An antibody Fv modelled against an IrrE N-terminal-like domain

A phenylalanine, flanked by leucines on the target's helices, marked the binding site examined here, which also took in neighbouring strands and loops. The target was an IrrE N-terminal-like domain-containing protein from Corynebacterium aquilae, and the binder was an antibody Fv. Every structure and every reported effect on binding came from computation, not experiment.

Target sequence: MAYSAGIRIIWHNGHARGYYDNERRVISLRNGMSDREARSTLAHELGHALHGDTPTPDPVLHARQERRANEFAARLLIDPAELAVAEAAYGADTFTLARELDVSPHLIDTFRATVRTR

Starting design: VH: QVQLVQSGAEVKKPGASVKVSCKASGYSFTALAIHWVRQAPGQGLEWMGWIVTYLGNTNYTQMFQGRVTMTRDTSISTAYMEVSRLRSDDTAVYYCARLDLLSLSGSGMDVWGKGTTVTVSS VL: QSALTQPPSASGSPGQSVTISCTGTSSDVGDLNYLSWYQQHPGKAPKLMIYEVSKRPSGVPDRFSGSKSGNTASLTVSGLQAEDEADYYCSSGPILSDVVFGGGTKLTVL

The two are predicted to dock like this:
Amino acid sequence: MAYSAGIRIIWHNGHARGYYDNERRVISLRNGMSDREARSTLAHELGHALHGDTPTPDPVLHARQERRANEFAARLLIDPAELAVAEAAYGADTFTLARELDVSPHLIDTFRATVRTR
Amino acid sequence: QVQLVQSGAEVKKPGASVKVSCKASGYSFTALAIHWVRQAPGQGLEWMGWIVTYLGNTNYTQMFQGRVTMTRDTSISTAYMEVSRLRSDDTAVYYCARLDLLSLSGSGMDVWGKGTTVTVSS
Amino acid sequence: QSALTQPPSASGSPGQSVTISCTGTSSDVGDLNYLSWYQQHPGKAPKLMIYEVSKRPSGVPDRFSGSKSGNTASLTVSGLQAEDEADYYCSSGPILSDVVFGGGTKLTVL
């Protein structure tokens, strides 16, 4: 049996921030993103990889795949205790919290919506 | 302070099982994965497998397929590794180590437990 | 099956530099940037010294450096100090793959 090949990261130019190719087991990230944006995008694409997601023309299934990948990324990158401390110190502003926790702002919103913390 | 605290030393007979715990503190336990690595006396490091702590999915080295089980309890930030049907050559120090997604492509294990000595004596 | 080959030992005098090699295949080393180095003192857990071929975690002195040429990765320890005497392991693997360790190199400071 061959070793697990894992997931390789490549970089691309173009519009999309990132994608996961399940056949090749490759995550591709767009060049020129900030470290925060790239890390958040990588976490999202890992969500697809761990679920074995493939492209679908069904908009309902696509939305479920994207939601699940965002929920994974938010849970991977956001510690509930650190978020609570940051909220107490800096308030509830999504952009401020994203900066303090070093994640893309949409992951703050995703985290709050999915776990209903506090 | 980020740390991994492992359970204490174990002495077992051949054919038994051992379950080692690894409790995380100081970081989000769901931040990617815990690896398990063992080291027999006087020998090198041997990777056993990993568990993705949020989802619970695992990957084991082929040598341990069917003998190892890795689990976790996210409510107490603890990972577990169990080896069954122990043999004398399973005598080793067993380490847990964190894989953190702090770098964009990092696969380095940046925080290690102190190790759990398992002795299998006939 | 892939393996990472390290010399079993290396040595140097205080203040000198030593380089430890880690040779594998193109799939483990040459075409990958997921290579790490660990330092292990006797009776202690390994400590991550280098990741992603050449990057240092916070708190690792810059006298530890990593590089790669072809299918060989190298750890260079400059300005050797007595506390650098330890075992050193390379490892390879992309995110969420099987992980391969080298056999280890015992570094002696003379």

Residues were numbered sequentially along each chain, not by an antibody convention. Each round modified the best design so far.

Round 1. Heavy-chain Ser28→Ala and Leu102→Val were combined with light-chain Ser97→Glu. Ser28 (CDR-H1) had rested against target Asp79, Leu102 (CDR-H3) had grazed target Arg39, and Ser97 (CDR-L3) had brushed the target loop from Ser4 to Gly6. Predicted affinity after these substitutions was greatly reduced. The variant could not be placed reliably, leaving the cause unresolved, and the starting design was retained.

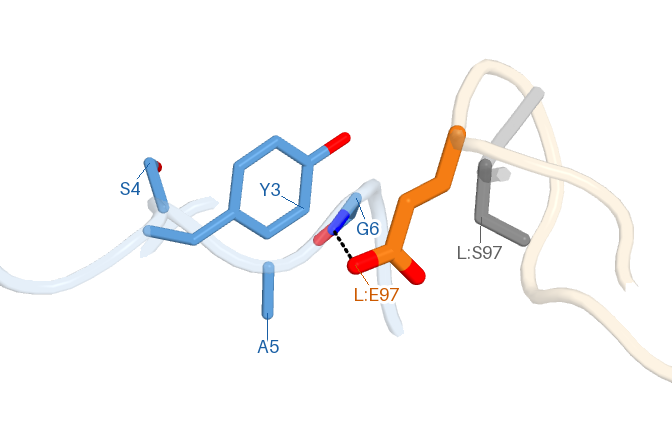
Light-chain Ser97→Glu near target Tyr3 to Gly6, with the old side chain gray, the new one orange and target residues blue. Here and below, any dashes link polar atoms that lie close in one sampled model; the text counts only contacts that most of the models share.

Round 2. Heavy-chain Ser28→Thr, beside target Asp79, accompanied Leu55→Phe in CDR-H2, where the leucine had lain against target Leu50 and Phe72. The pair pushed predicted binding far downward and was discarded. No dependable pose emerged, although a rigid ring may have fitted that hydrophobic patch poorly.

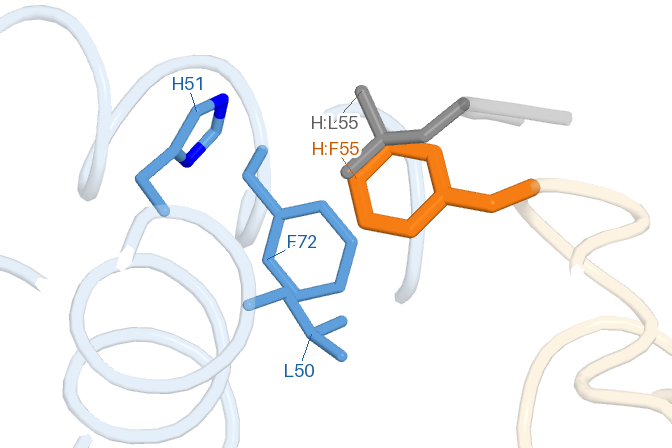
Heavy-chain Leu55→Phe with target Leu50, His51 and Phe72.

Round 3. Heavy-chain Tyr54→Gln replaced a CDR-H2 ring lying against target Phe72 and Arg75, while light-chain Asp98→Pro replaced a CDR-L3 residue touching target Ser4. Predicted binding improved, and both substitutions were carried forward. Gln54 kept both neighbours, whereas Pro98 made no persistent contact. A slimmer, flexible polar side chain may have suited this helix, but the two effects could not be separated.

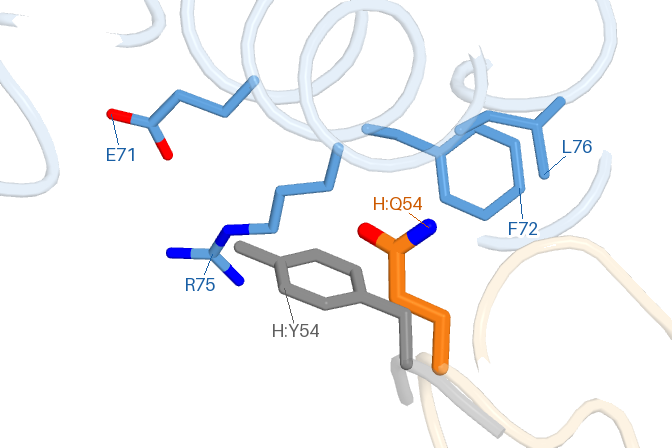
Heavy-chain Tyr54→Gln with target Glu71, Phe72, Arg75 and Leu76.

Round 4. The heavy chain received Leu55→Ser, Asn59→Ser and Leu102→Ile. Leu55 had covered target Leu50 and Phe72, Asn59 had hydrogen-bonded to the backbone of target Ser4, and Leu102 had met target Leu76 and Leu77. This variant was predicted to bind worse and was set aside. Ile102 kept both leucine contacts, but Ser55 only grazed Leu50 and Ser59 lost the hydrogen bond. The short serines probably accounted for the decline, which new contacts elsewhere did not offset.

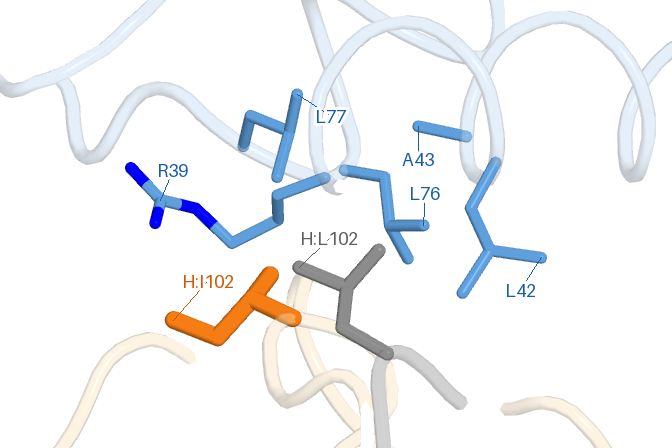
Heavy-chain Leu102→Ile with target Arg39, Leu42, Ala43, Leu76 and Leu77.

Round 5. Heavy-chain Leu55→Thr and Leu101→Phe were joined by light-chain Tyr34→Val. Leu55 had contacted target Leu50 and Phe72, Leu101 (CDR-H3) had touched target Leu76, and Tyr34 (CDR-L1) had hydrogen-bonded to the backbone of target Ile9. Modelled binding deteriorated sharply against the best design so far, which stood. The pose was uncertain, but valine lacks a hydrogen-bonding side chain and threonine offers less hydrophobic surface than leucine, so either could have contributed.

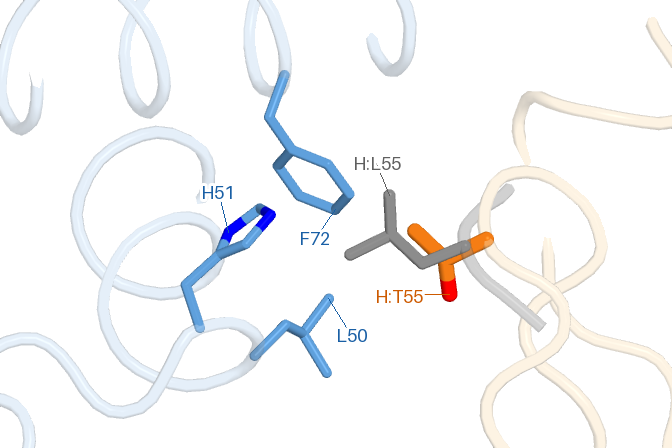
Heavy-chain Leu55→Thr with target Leu50, His51 and Phe72.

Round 6. Heavy-chain Leu104→Pro altered a CDR-H3 residue grazing target Ile9, Trp11 and Leu42. Light-chain Tyr34→Asn and Ile95→Pro (CDR-L3) altered residues hydrogen-bonded to the target backbone at Ile9 and Ile7, respectively. The combination was predicted to be strongly affinity-lowering and was dropped. Pro104 settled against Trp11 and Leu42, and Pro95 still touched Ile9, but both hydrogen bonds vanished. Asparagine was probably too short to reach, and proline has no backbone NH to donate.

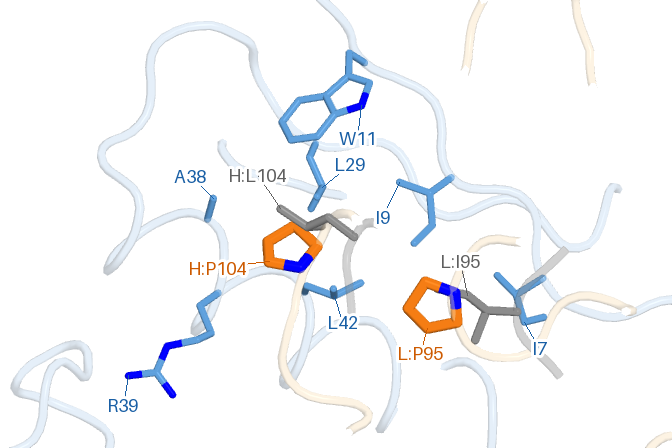
Heavy-chain Leu104→Pro and light-chain Ile95→Pro with target Ile7, Ile9, Trp11 and Leu42.

Round 7. Heavy-chain Val52→Tyr changed a CDR-H2 contact with target Leu50, and light-chain Ile95→Met changed the residue that paired backbones with target Ile7 and touched Ile9. Computed affinity was greatly reduced, and neither substitution was kept. No reliable pose was available, though tyrosine may have crowded a space suited to valine.

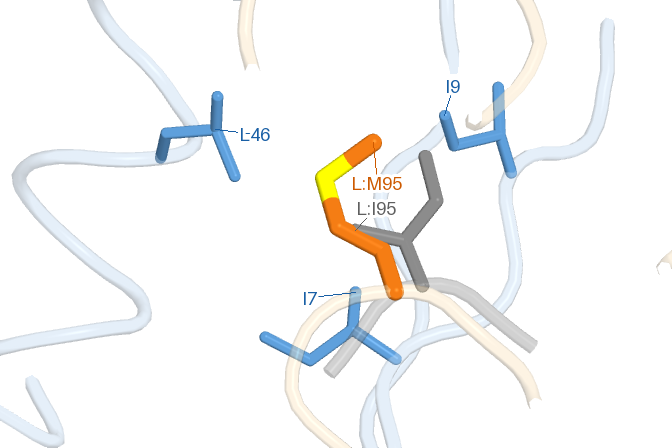
Light-chain Ile95→Met with target Ile7, Ile9 and Leu46.

Round 8. Heavy-chain Asn57→Trp and Thr58→Gln, in CDR-H2, accompanied light-chain Leu96→Val in CDR-L3. Asn57 had touched target Ala2 and hydrogen-bonded to the backbone of target Leu50, Thr58 had brushed target Ser4, and Leu96 had rested on Leu50. Together they drove predicted binding steeply downward and were rejected. The placement was unreliable, but added bulk on one side of Leu50 and shorter reach on the other offered a plausible explanation.

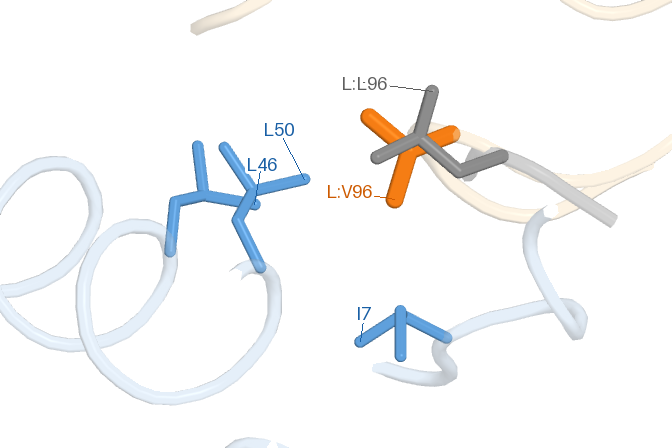
Light-chain Leu96→Val with target Ile7, Leu46 and Leu50.

Round 9. Heavy-chain Leu55→Trp was combined with light-chain Tyr34→Asn and Ser97→Arg. The original residues had, respectively, covered target Leu50 and Phe72, bonded to the target Ile9 backbone, and grazed target Gly6. Predicted binding deteriorated severely, so the round 3 design remained. No trustworthy pose resulted. Smaller and larger replacements for Leu55 had now both fared poorly, suggesting a size preference, although none had been tried alone.

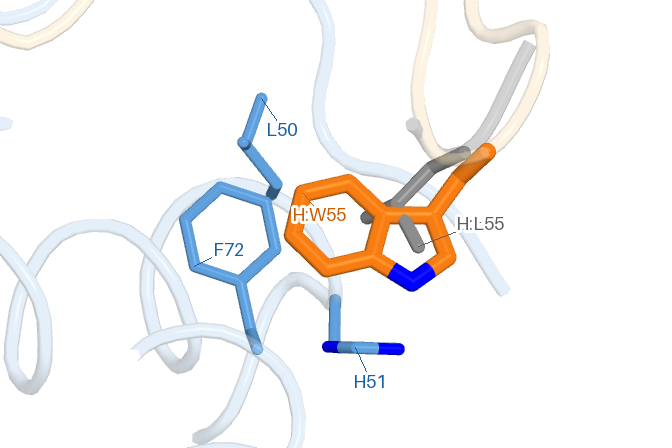
Heavy-chain Leu55→Trp, laid onto the earlier design's pose, with target Leu50, His51 and Phe72.

Round 10. The heavy chain received Thr30→Leu and Ala31→Arg in CDR-H1, together with Leu102→Ile. Thr30 had grazed target Arg75 and Leu76, Ala31 had grazed Leu76, and Leu102 had lain against Leu76 and Leu77. This variant was predicted to bind better and became the best design so far. Leu30 remained peripheral, Arg31 leaned on Leu76, and Ile102 added target Arg39 and Ala43 to its contacts. Light-chain Tyr34 also gained target Arg8. Broader packing across the helices probably helped, though no single substitution could be credited.

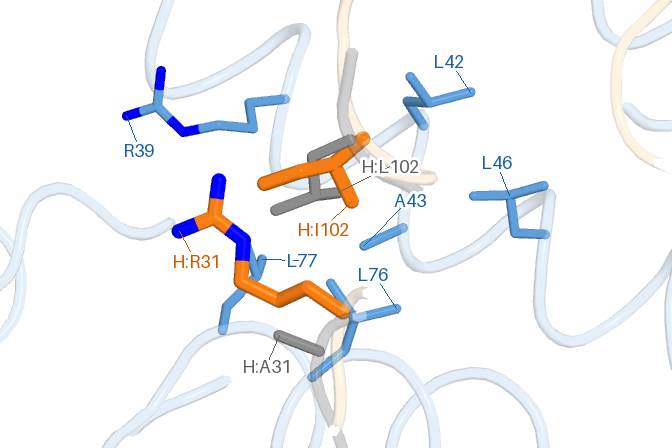
Heavy-chain Leu102→Ile and Ala31→Arg with target Arg39, Ala43, Leu76 and Leu77.

Round 11. Heavy-chain Gln54→Trp and Ile102→Val accompanied light-chain Tyr34→Asp. Gln54 had touched target Phe72 and Arg75 and hydrogen-bonded to the Phe72 backbone. Ile102 had spanned target Arg39, Ala43, Leu76 and Leu77, while Tyr34 had engaged target Arg8 and Ile9. Modelled binding fell far below that of the best design so far, which was retained. Trp54 kept its packing without the hydrogen bond, Val102 lost both leucines, Asp34 made no lasting contact, and heavy-chain Leu55 left Phe72. Losses on both chains probably compounded one another.

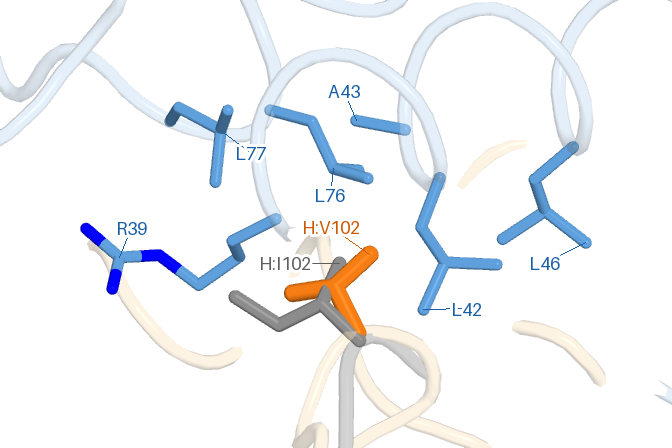
Heavy-chain Ile102→Val with target Arg39, Ala43, Leu76 and Leu77.

Round 12. Heavy-chain Leu30→Thr, Gln54→Tyr and Ile102→Leu restored three starting residues. Leu30 had brushed target Arg75 and Leu76, Gln54 had bonded to target Phe72, and Ile102 had bridged the helices bearing target Arg39 and Leu76. The set was predicted to be strongly affinity-lowering and was not adopted. The pose shifted: Thr30 only grazed Arg75, Tyr54 packed without the hydrogen bond, Leu102 disengaged, and light-chain Ile95 lost its backbone pairing with target Ile7. The replaced residues seemed collectively to have steadied the whole Fv.

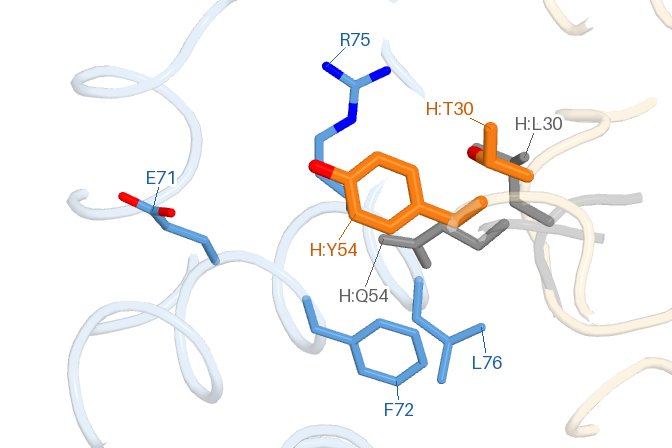
Heavy-chain Gln54→Tyr and Leu30→Thr with target Glu71, Phe72, Arg75 and Leu76.

Round 13. The heavy chain received Asn57→Thr, Ile102→Val and Ser103→Asn. Asn57 had bonded to the target Leu50 backbone, Ile102 had contacted target Arg39, Ala43, Leu76 and Leu77, and Ser103 (CDR-H3) had grazed target Leu42. Predicted affinity was essentially unchanged, and the round 10 design stayed. Thr57 traded the hydrogen bond for contact with target Tyr3, Val102 exchanged Leu77 for Leu42, and Asn103 made no stable contact. Heavy-chain Arg31 lay near the like-charged Arg39. Gains and losses may have balanced, suggesting that valine alone did not explain round 11.

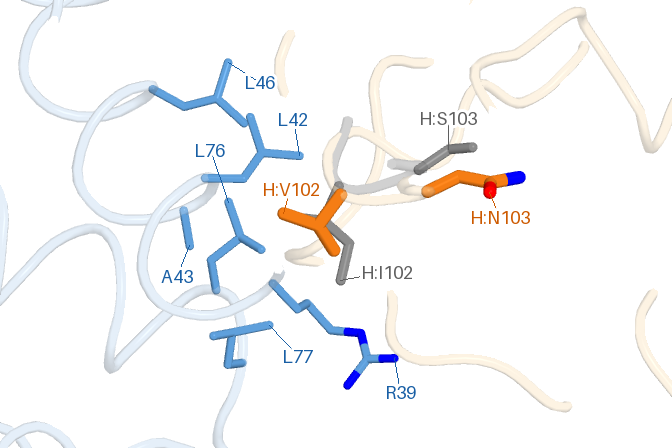
Heavy-chain Ile102→Val and Ser103→Asn with target Arg39, Leu42, Ala43, Leu76 and Leu77.

Round 14. Heavy-chain Leu32→Tyr (CDR-H1) and light-chain Gly30→Glu (CDR-L1) replaced residues lacking persistent contacts, while light-chain Ile95→Leu replaced one that paired with target Ile7 and touched Ile9. These substitutions pushed predicted binding upward and were kept. Glu30 and the neighbouring light-chain Asp31 both formed salt bridges with target Arg8, Leu95 preserved the backbone pairing, and Tyr32 remained uninvolved. Charge complementarity plausibly outweighed the loss of packing on Ile9 and of two other contacts, light-chain Tyr34's bond to Ile9 and heavy-chain Arg31's packing on target Leu76.

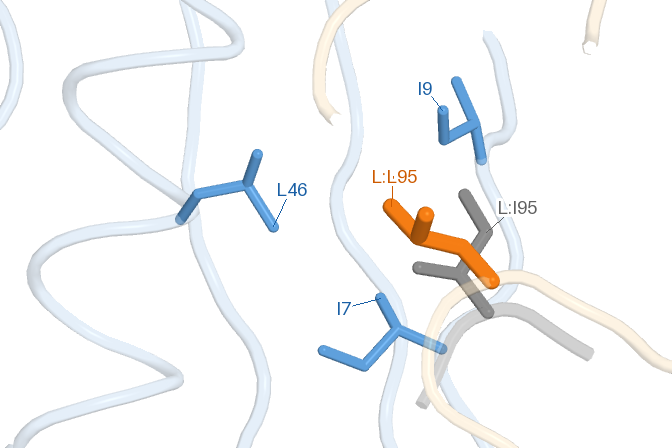
Light-chain Ile95→Leu with target Ile7, Ile9 and Leu46.

The round 14 design was the best overall, with a confidently modelled interface and far better predicted binding than the start. It carried heavy-chain Leu30, Arg31, Tyr32, Gln54 and Ile102, and light-chain Glu30, Leu95 and Pro98.

Final design: VH: QVQLVQSGAEVKKPGASVKVSCKASGYSFLRYAIHWVRQAPGQGLEWMGWIVTQLGNTNYTQMFQGRVTMTRDTSISTAYMEVSRLRSDDTAVYYCARLDLISLSGSGMDVWGKGTTVTVSS VL: QSALTQPPSASGSPGQSVTISCTGTSSDVEDLNYLSWYQQHPGKAPKLMIYEVSKRPSGVPDRFSGSKSGNTASLTVSGLQAEDEADYYCSSGPLLSPVVFGGGTKLTVL

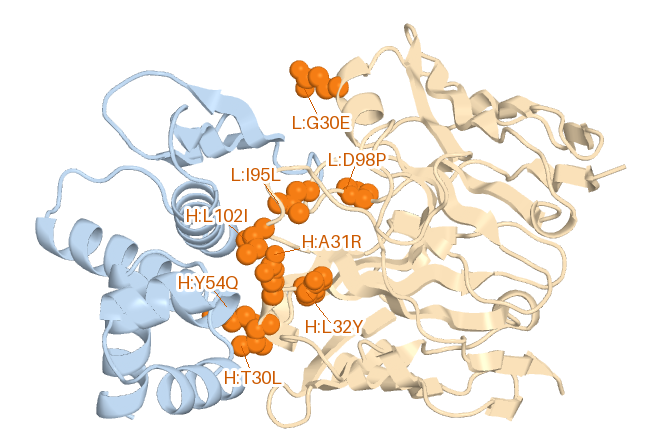
The final complex, with the target pale blue, the binder pale orange and side chains differing from the start as orange spheres.

Although substitutions were always tested in groups, the predictions favored a consistent arrangement. On the target's helices they favored aliphatic side chains: heavy-chain Val52 and Leu55 and light-chain Leu96 around target Leu50, with Leu55 also reaching Phe72, and heavy-chain Leu101, Ile102 and Leu104 across target Leu46, Leu42, Leu76 and Leu77. Valine appeared tolerable at heavy-chain 102. They also favored hydrogen bonds to the target backbone, from heavy-chain Gln54 to Phe72, heavy-chain Asn57 to Leu50 and light-chain 95 to Ile7, although the Asn57 bond seemed replaceable. Target Arg8 was best met by acidic residues at light-chain 30 and 31, with Tyr34 packed alongside. The predictions disfavored variants with aromatic residues at heavy-chain 52 or 55, small polar residues at heavy-chain 55, proline at light-chain 95, or shorter replacements for light-chain Tyr34.